User: A cysteine stands out among the helical residues of a site on a glutaredoxin domain-containing protein from wheat (Triticum), the target for this nanobody.

The target sequence, possibly one domain of the protein, is: MVSSTNEVRRTVQERPVVVVGRPECCLAVVARHLLLRQGVNPAVLEVSYDADPATLVYALRSKDDNTKLVTDVAFPVVFVGGRLLGGLDRLITMHIAEELVPLLRQAGALWL

The starting binder is: EVQLVESGGGLVQAGGSLRLSCVASGISIGSLVLAWYRQPPGNERDWVATIFMDLEVYADSVKGRFTVSRDNAKNTLYLQMNSLEPEDTATYYCWDVLRKIWGQGTLVTVSS

This is the structural model for those sequences.
Amino acid sequence: MVSSTNEVRRTVQERPVVVVGRPECCLAVVARHLLLRQGVNPAVLEVSYDADPATLVYALRSKDDNTKLVTDVAFPVVFVGGRLLGGLDRLITMHIAEELVPLLRQAGALWL
Amino acid sequence: EVQLVESGGGLVQAGGSLRLSCVASGISIGSLVLAWYRQPPGNERDWVATIFMDLEVYADSVKGRFTVSRDNAKNTLYLQMNSLEPEDTATYYCWDVLRKIWGQGTLVTVSS
Repeated sequence: MVSSTNEVRRTVQERPVVVVGRPECCLAVVARHLLLRQGVNPAVLEVSYDADPATLVYALRSKDDNTKLVTDVAFPVVFVGGRLLGGLDRLITMHIAEELVPLLRQAGALWL
Repeated sequence: EVQLVESGGGLVQAGGSLRLSCVASGISIGSLVLAWYRQPPGNERDWVATIFMDLEVYADSVKGRFTVSRDNAKNTLYLQMNSLEPEDTATYYCWDVLRKIWGQGTLVTVSS
């Protein structure tokens, strides 16, 4: 079942960690497994197969972020603490740098 | 410069086994997030498996038949393929997830 942009927005505001991907997105499975290993069970949402990740990210941007358009994001797209973290490569890079767990704690994900 | 070189492909009968190798140069394989992809003739590349530290994730089509592993001393990623089927015929690629670097590929042909 695919989620609308409004459903994705609501989930990003409500859950500390959200992974968004297309149906059958195998790399979203990798992202979920990495997060589960840290003790975090993310919300995993599916969007239309033809959805564009940059368009989705732009539509979900926070008003107080006033962030420029991100054009090189690919599914899966990961949100932490209501803010865009990035794709799978960003999640992995932060994990390798030992920055992921502190970010997850800051977002309240590890005490839930 | 990071380079990935695959080897071990060949012709094998259905039900047989092959082990593919991907040798990394220019960086230690222990710091890499690596994936196997395959491209059947005339089709797009399909994800097969990802290895990331002690995490191994597989596509459903290969679970129980394929095993990914690595040997840090030899700087080599392996794909052990068992119970091969004609549908496994493809060029198999090693891919560095973070640097977005592909190997040259190694052809596997599974005959009935």

Each round changes the parent sequence, meaning the best binder so far. What evidence is there?

Advisor: The structures and binding outcomes are all predictions, with no measurements behind them.

User: The binder starts without a reliable pose, so its CDR2 residue F52 has no assignable contacts. Would F52H disrupt binding?

Advisor: Yes, predicted binding is weaker. Histidine also leaves the pose uncertain, so contacts cannot explain the loss.

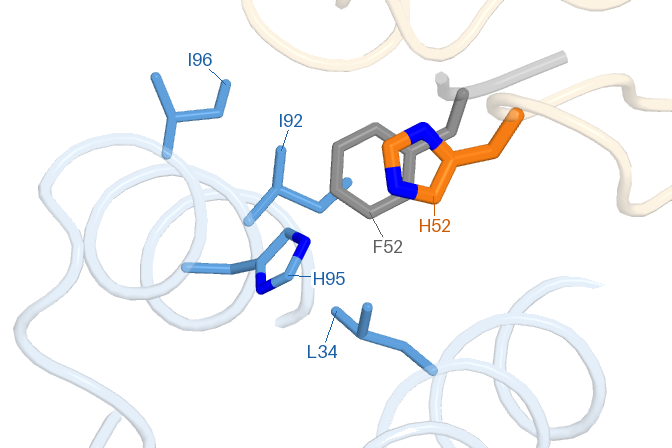
F52H is shown near target L34, I92, H95 and I96, with the old side chain gray, the new one orange and target residues blue. Only one of the repeated predictions is pictured each time, with dashes for its possible hydrogen bonds; the text counts only contacts that most of the models share.

User: S31T and V33R in CDR1, with F52Y and L55S in CDR2, replace residues whose partners are equally uncertain. They would impair recognition. True?

Advisor: True, modelled recognition is impaired. This more polar set gives no dependable pose either, and no single change can be blamed.

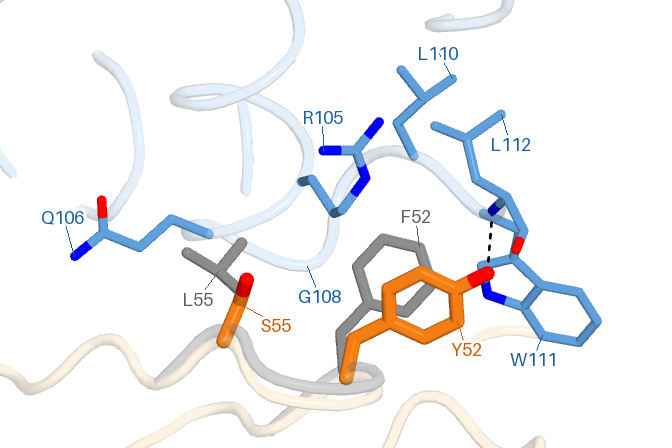
F52Y and L55S appear near target R105, L110 and W111, with the old binder laid onto the new pose.

User: Still with no clear partner for F52, how does F52I change affinity?

Advisor: It probably raises it greatly, and F52I enters the parent sequence. The modelled binder now settles with I52 against target I92. A compact, branched hydrophobic side chain seems to fit this helix better than a ring.

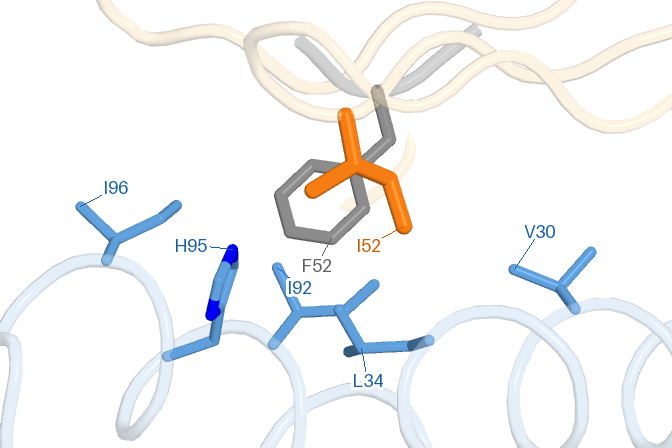
F52I is shown among target V30, L34, I92, H95 and I96.

User: V33 and I52 touch target I92, M53 touches target I96, and G30 has no steady partner. With G30S, V33F, I52F and M53E, does the binder become less sticky?

Advisor: Yes, it is predicted to be less sticky. F33 meets target V30 and I92, F52 meets target I92, H95 and I96, and E53 forms a salt bridge with target R37. S30 stays free, while L55 moves from target L34 to H33. The added rings may displace the loop despite making new contacts.

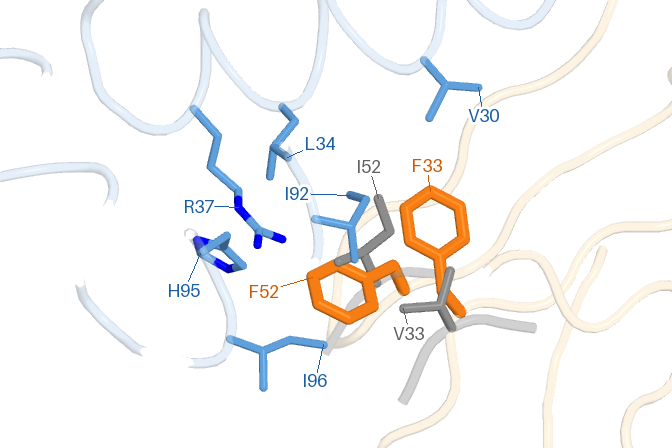
I52F and V33F appear with target V30, I92, H95 and I96.

User: V33, M53, L55 and V57 rest on target I92, I96, L34 and H33, respectively. Tell me whether combining V33I, M53V, L55I and V57G gains or loses affinity.

Advisor: It loses a great deal of predicted affinity, and no reliable pose remains. Reshaping several hydrophobic contacts together probably spoils the fit, though their separate effects are unknown.

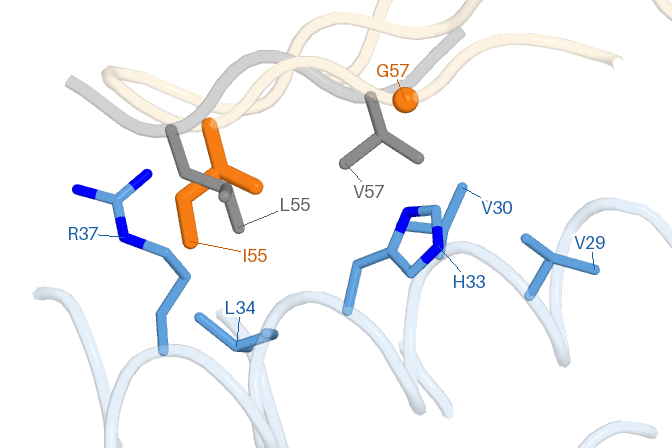
L55I and V57G are shown beside target H33, L34 and R37.

User: Could L55K alone, replacing the CDR2 leucine against target L34, give a tighter hold?

Advisor: No, the computed hold is far looser, with no settled pose. Lysine plausibly suits this spot poorly because it brings positive charge to a hydrophobic contact near target R37.

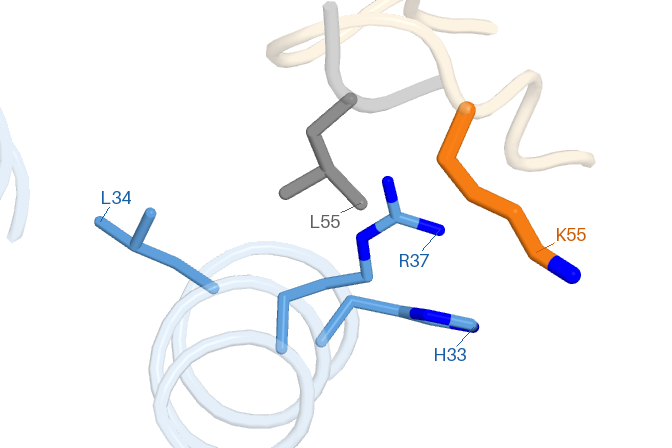
L55K is shown beside target H33, L34 and R37.

User: V97 in CDR3 only grazes target D89 and I92. Would V97I disrupt binding?

Advisor: No, predicted binding looks undisturbed, and the parent sequence keeps valine. Isoleucine sits more fully against target I92, but that extra contact apparently adds little.

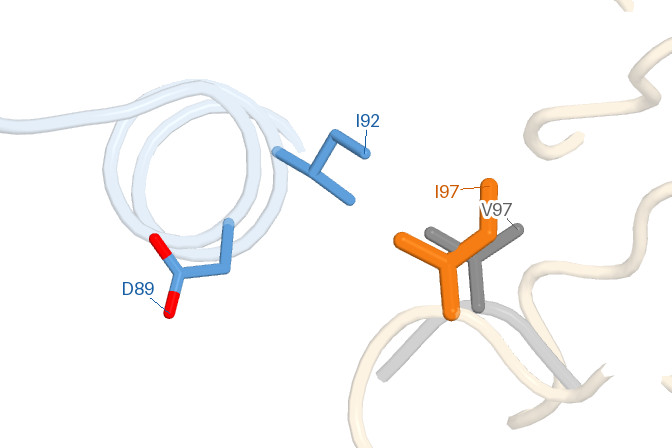
V97I appears with target D89 and I92.

User: V33 in CDR1 leans on target I92, and V33A would impair recognition. True?

Advisor: Not true; predicted recognition improves, so V33A joins F52I in the parent sequence. Alanine still reaches target I92. Its small methyl group may preserve the contact while letting neighbouring residues settle more comfortably.

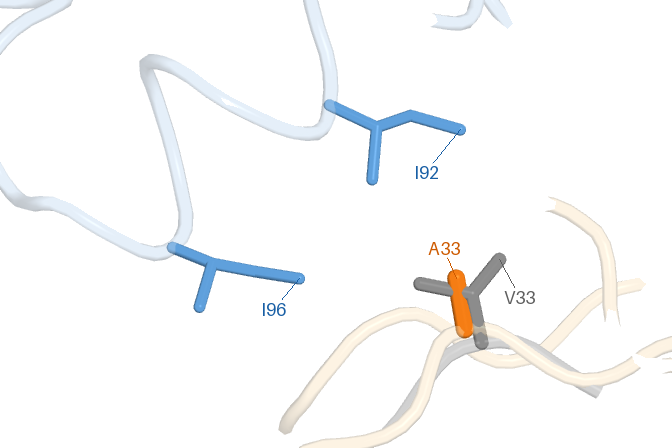
V33A appears with target I92 and I96.

User: S31 in CDR1 brushes target I96. How does S31I change affinity?

Advisor: Predicted affinity is about unchanged, so serine stays. I31 has no lasting contact, while L32 picks up target I96 and A33 loses target I92. Those shifts may cancel out.

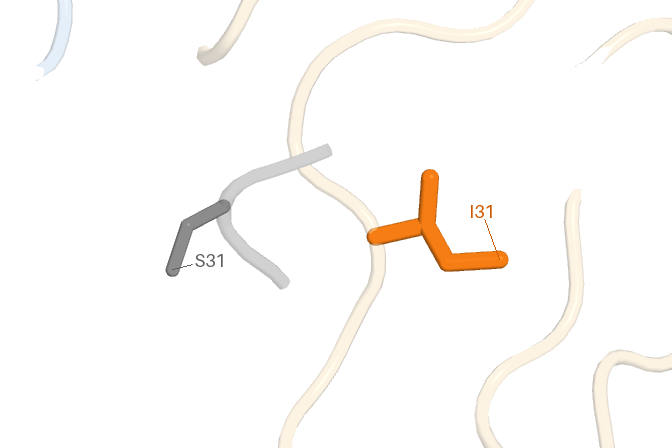
S31I is shown with the old binder laid onto the new pose and no target residue close enough to draw.

User: I29 in CDR1 has no steady target contact. With I29L, does the binder become less sticky?

Advisor: No, it is computed to be about equally sticky, and the parent sequence stands. Leucine also finds no partner, which probably explains the indifference.

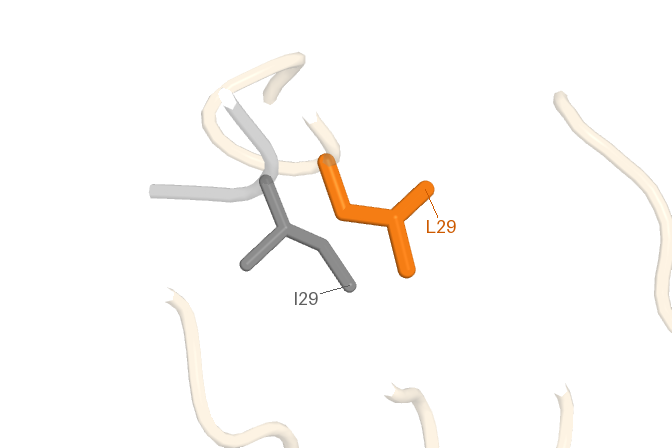
I29L is shown with no target residue close enough to draw.

User: V57 in CDR2 lies against target H33. Tell me whether V57F gains or loses affinity.

Advisor: It loses heavily in the prediction, and the binder no longer docks reliably. The phenyl ring is probably too large for the space valine occupies beside the helix.

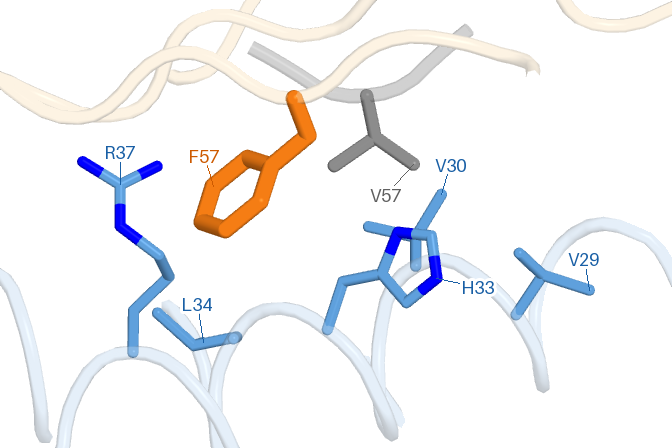
V57F is shown near target V29, V30, H33 and L34.

User: L98 in CDR3 rests against target D89 and I92. Could L98F give a tighter hold?

Advisor: No, a much looser hold is predicted. Phenylalanine keeps both partners and adds target T93 and I96, so the contacts alone do not explain the loss. Its rigid ring may fit less comfortably than leucine.

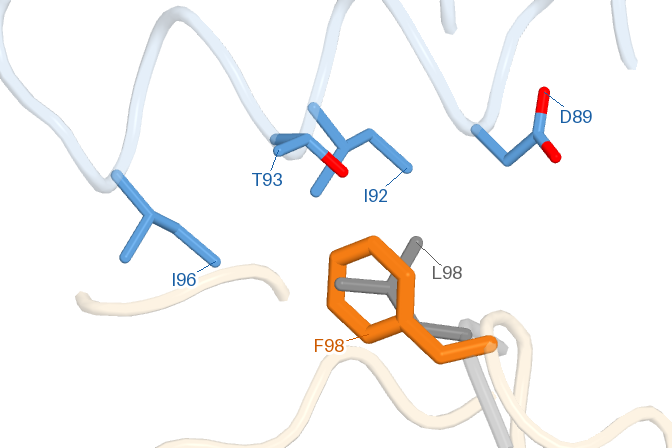
L98F appears with target D89, I92, T93 and I96.

User: T50 touches target V30, L55 touches target L34, V97 skims target D89 and I92, and K100 forms a salt bridge with target D89. Would T50S, L55R, V97I and K100R together disrupt binding?

Advisor: Yes, modelled binding is severely disrupted, leaving no trustworthy pose. L55R is a suspect because it echoes the positive charge of L55K, but this round does not isolate it.

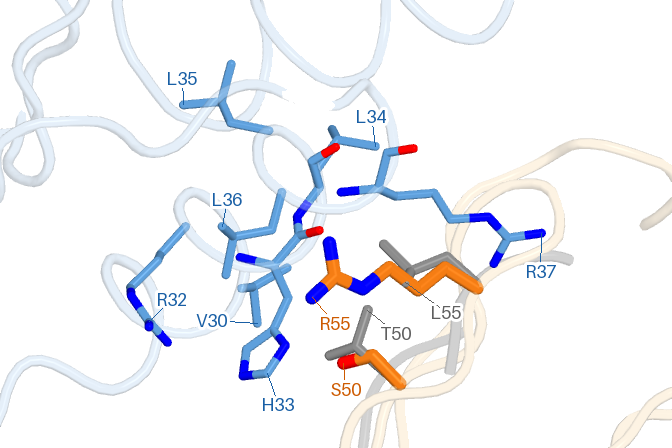
L55R and T50S appear near target V30, H33, L34 and R37, with the variant laid onto the earlier design's pose.

User: I52 contacts target I92. With alanine now at binder position 33, the reversal I52F would impair recognition. True?

Advisor: True, predicted recognition is greatly impaired. F52 reaches target L34, I92, H95 and I96, and V97 gains target L88, but M53 loses target I96. The ring may push its neighbour out of place, in keeping with the earlier preference for isoleucine.

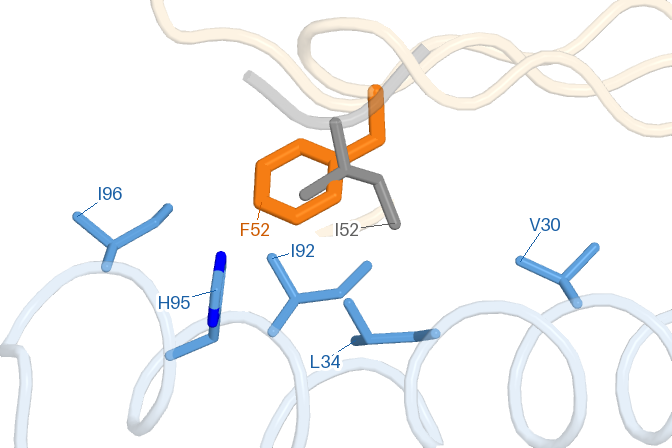
I52F is shown among target V30, L34, I92, H95 and I96.

User: Returning to the leucine against target D89 and I92, how does L98K change affinity?

Advisor: It is expected to lower it sharply. K98 only brushes target D89 and T93, and although V97 now leans on target I92, K100 loses its salt bridge to target D89. Lysine seems to sacrifice hydrophobic packing while disturbing an existing charge pair.

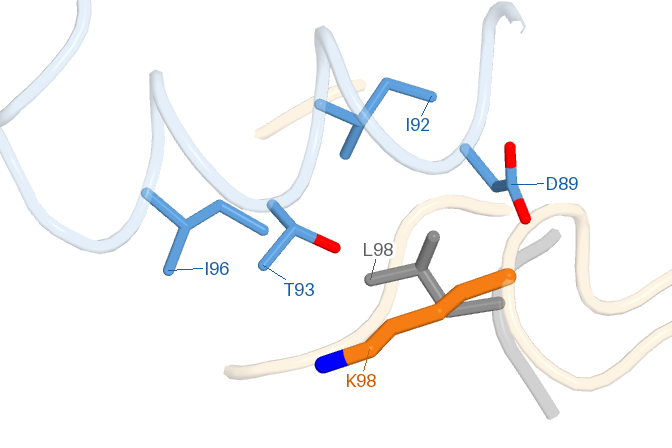
L98K appears with target D89, I92, T93 and I96.

User: A33 sits against target I92. With A33K, does the binder become less sticky?

Advisor: Yes, far less sticky by prediction, and its placement becomes uncertain. A long, charged side chain probably cannot be accommodated at a hydrophobic contact where alanine outperforms even valine.

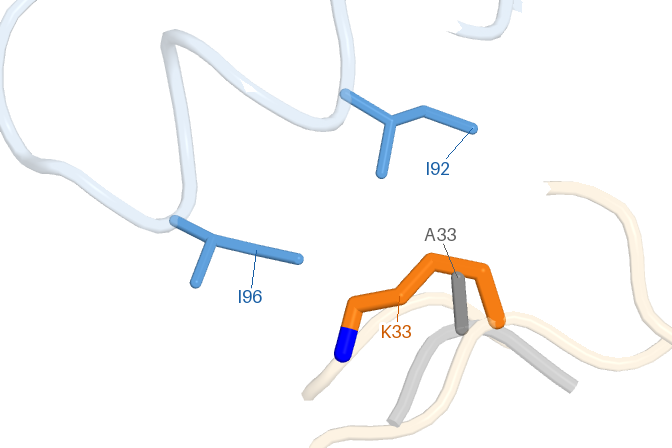
A33K appears with target I92 and I96.

User: D54 and K100 form salt bridges with target R37 and D89, respectively. L55 touches target L34, and L98 touches target D89 and I92. Tell me whether combining D54V, L55I, L98V and K100T gains or loses affinity.

Advisor: It loses much of its computed affinity, with no dependable pose left. Removing both charge pairs while reshaping both leucine contacts likely takes away too much support, though the cost of each is unresolved.

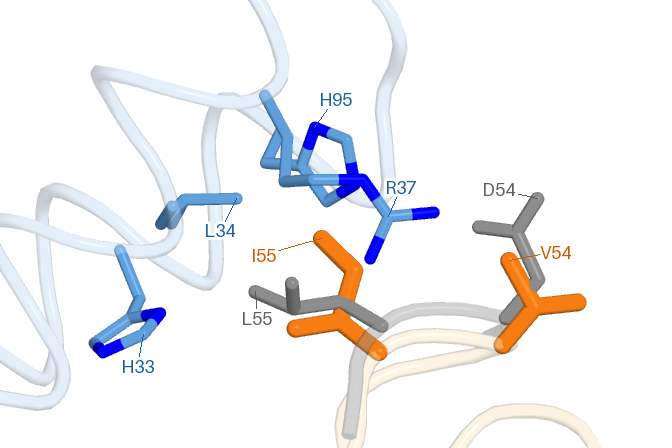
L55I and D54V are shown near target H33, L34, R37 and H95.

User: T50 in CDR2 meets target V30. Could T50H give a tighter hold?

Advisor: No, the predicted hold stays similar, and threonine is retained. Histidine also rests on target V30, suggesting that there is room for a larger polar residue but little benefit.

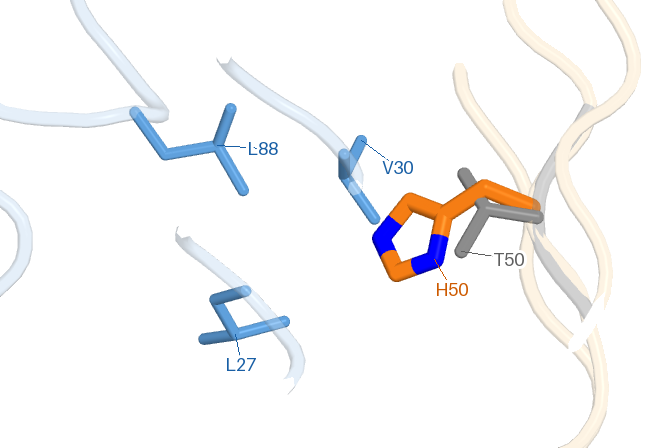
T50H appears with target L27, V30 and L88.

User: S28, I29 and L32 in CDR1 and E56 in CDR2 all lack steady target contacts. Would S28A, I29L, L32S and E56L together disrupt binding?

Advisor: No, they enhance predicted binding, and all enter the parent sequence. S32 lightly touches target I96, while the others remain without stable partners. The contacts do not really explain the gain, and no individual change can take credit, although I29L alone makes little difference.

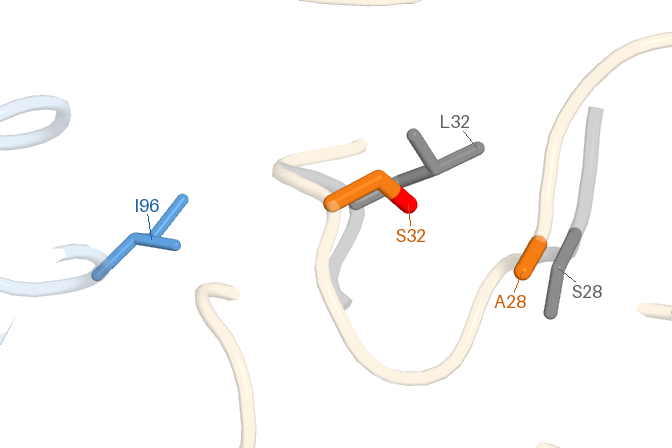
L32S and S28A are shown with target I96.

User: Which design is best overall?

Advisor: The one carrying S28A, I29L, L32S, V33A, F52I and E56L. It is predicted to bind far better than the starting binder, with a confidently modelled interface.

Its sequence is: EVQLVESGGGLVQAGGSLRLSCVASGIALGSSALAWYRQPPGNERDWVATIIMDLLVYADSVKGRFTVSRDNAKNTLYLQMNSLEPEDTATYYCWDVLRKIWGQGTLVTVSS

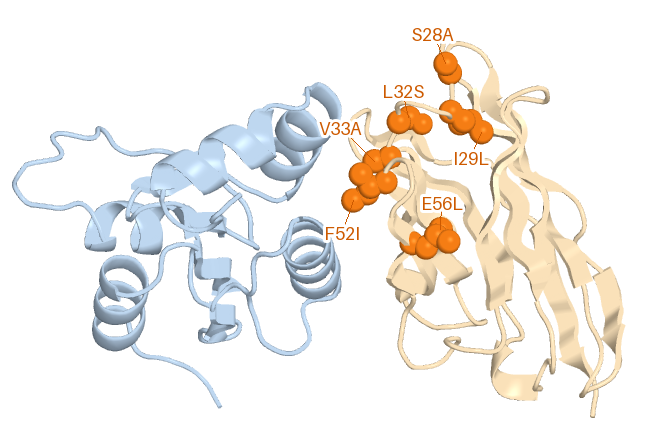
The whole final complex is shown with the target pale blue, the binder pale orange and side chains that differ from the start as orange spheres.

User: What does this target want from a binder?

Advisor: The predictions favor closely fitted hydrophobic side chains against its helices. Target I92 is the hub, met by a small alanine at binder position 33, isoleucine at 52 and leucine at 98, while binder M53 covers target I96. Binder L55 rests on target L34 and R37, and V57 on target H33. Threonine or histidine serves at binder position 50 against target V30. Framework W47 covers target C26, V29 and V30, though no round tests it.

Salt bridges complete the modelled interface, from binder D54 to target R37 and from binder K100 to target D89. Both look worth keeping, although neither binder residue is changed alone.

The predictions disfavor phenylalanine at binder positions 52, 57 and 98, and lysine at 33, 55 and 98. At these positions they favor a nonpolar side chain of fitting size, even when a larger one touches more of the target.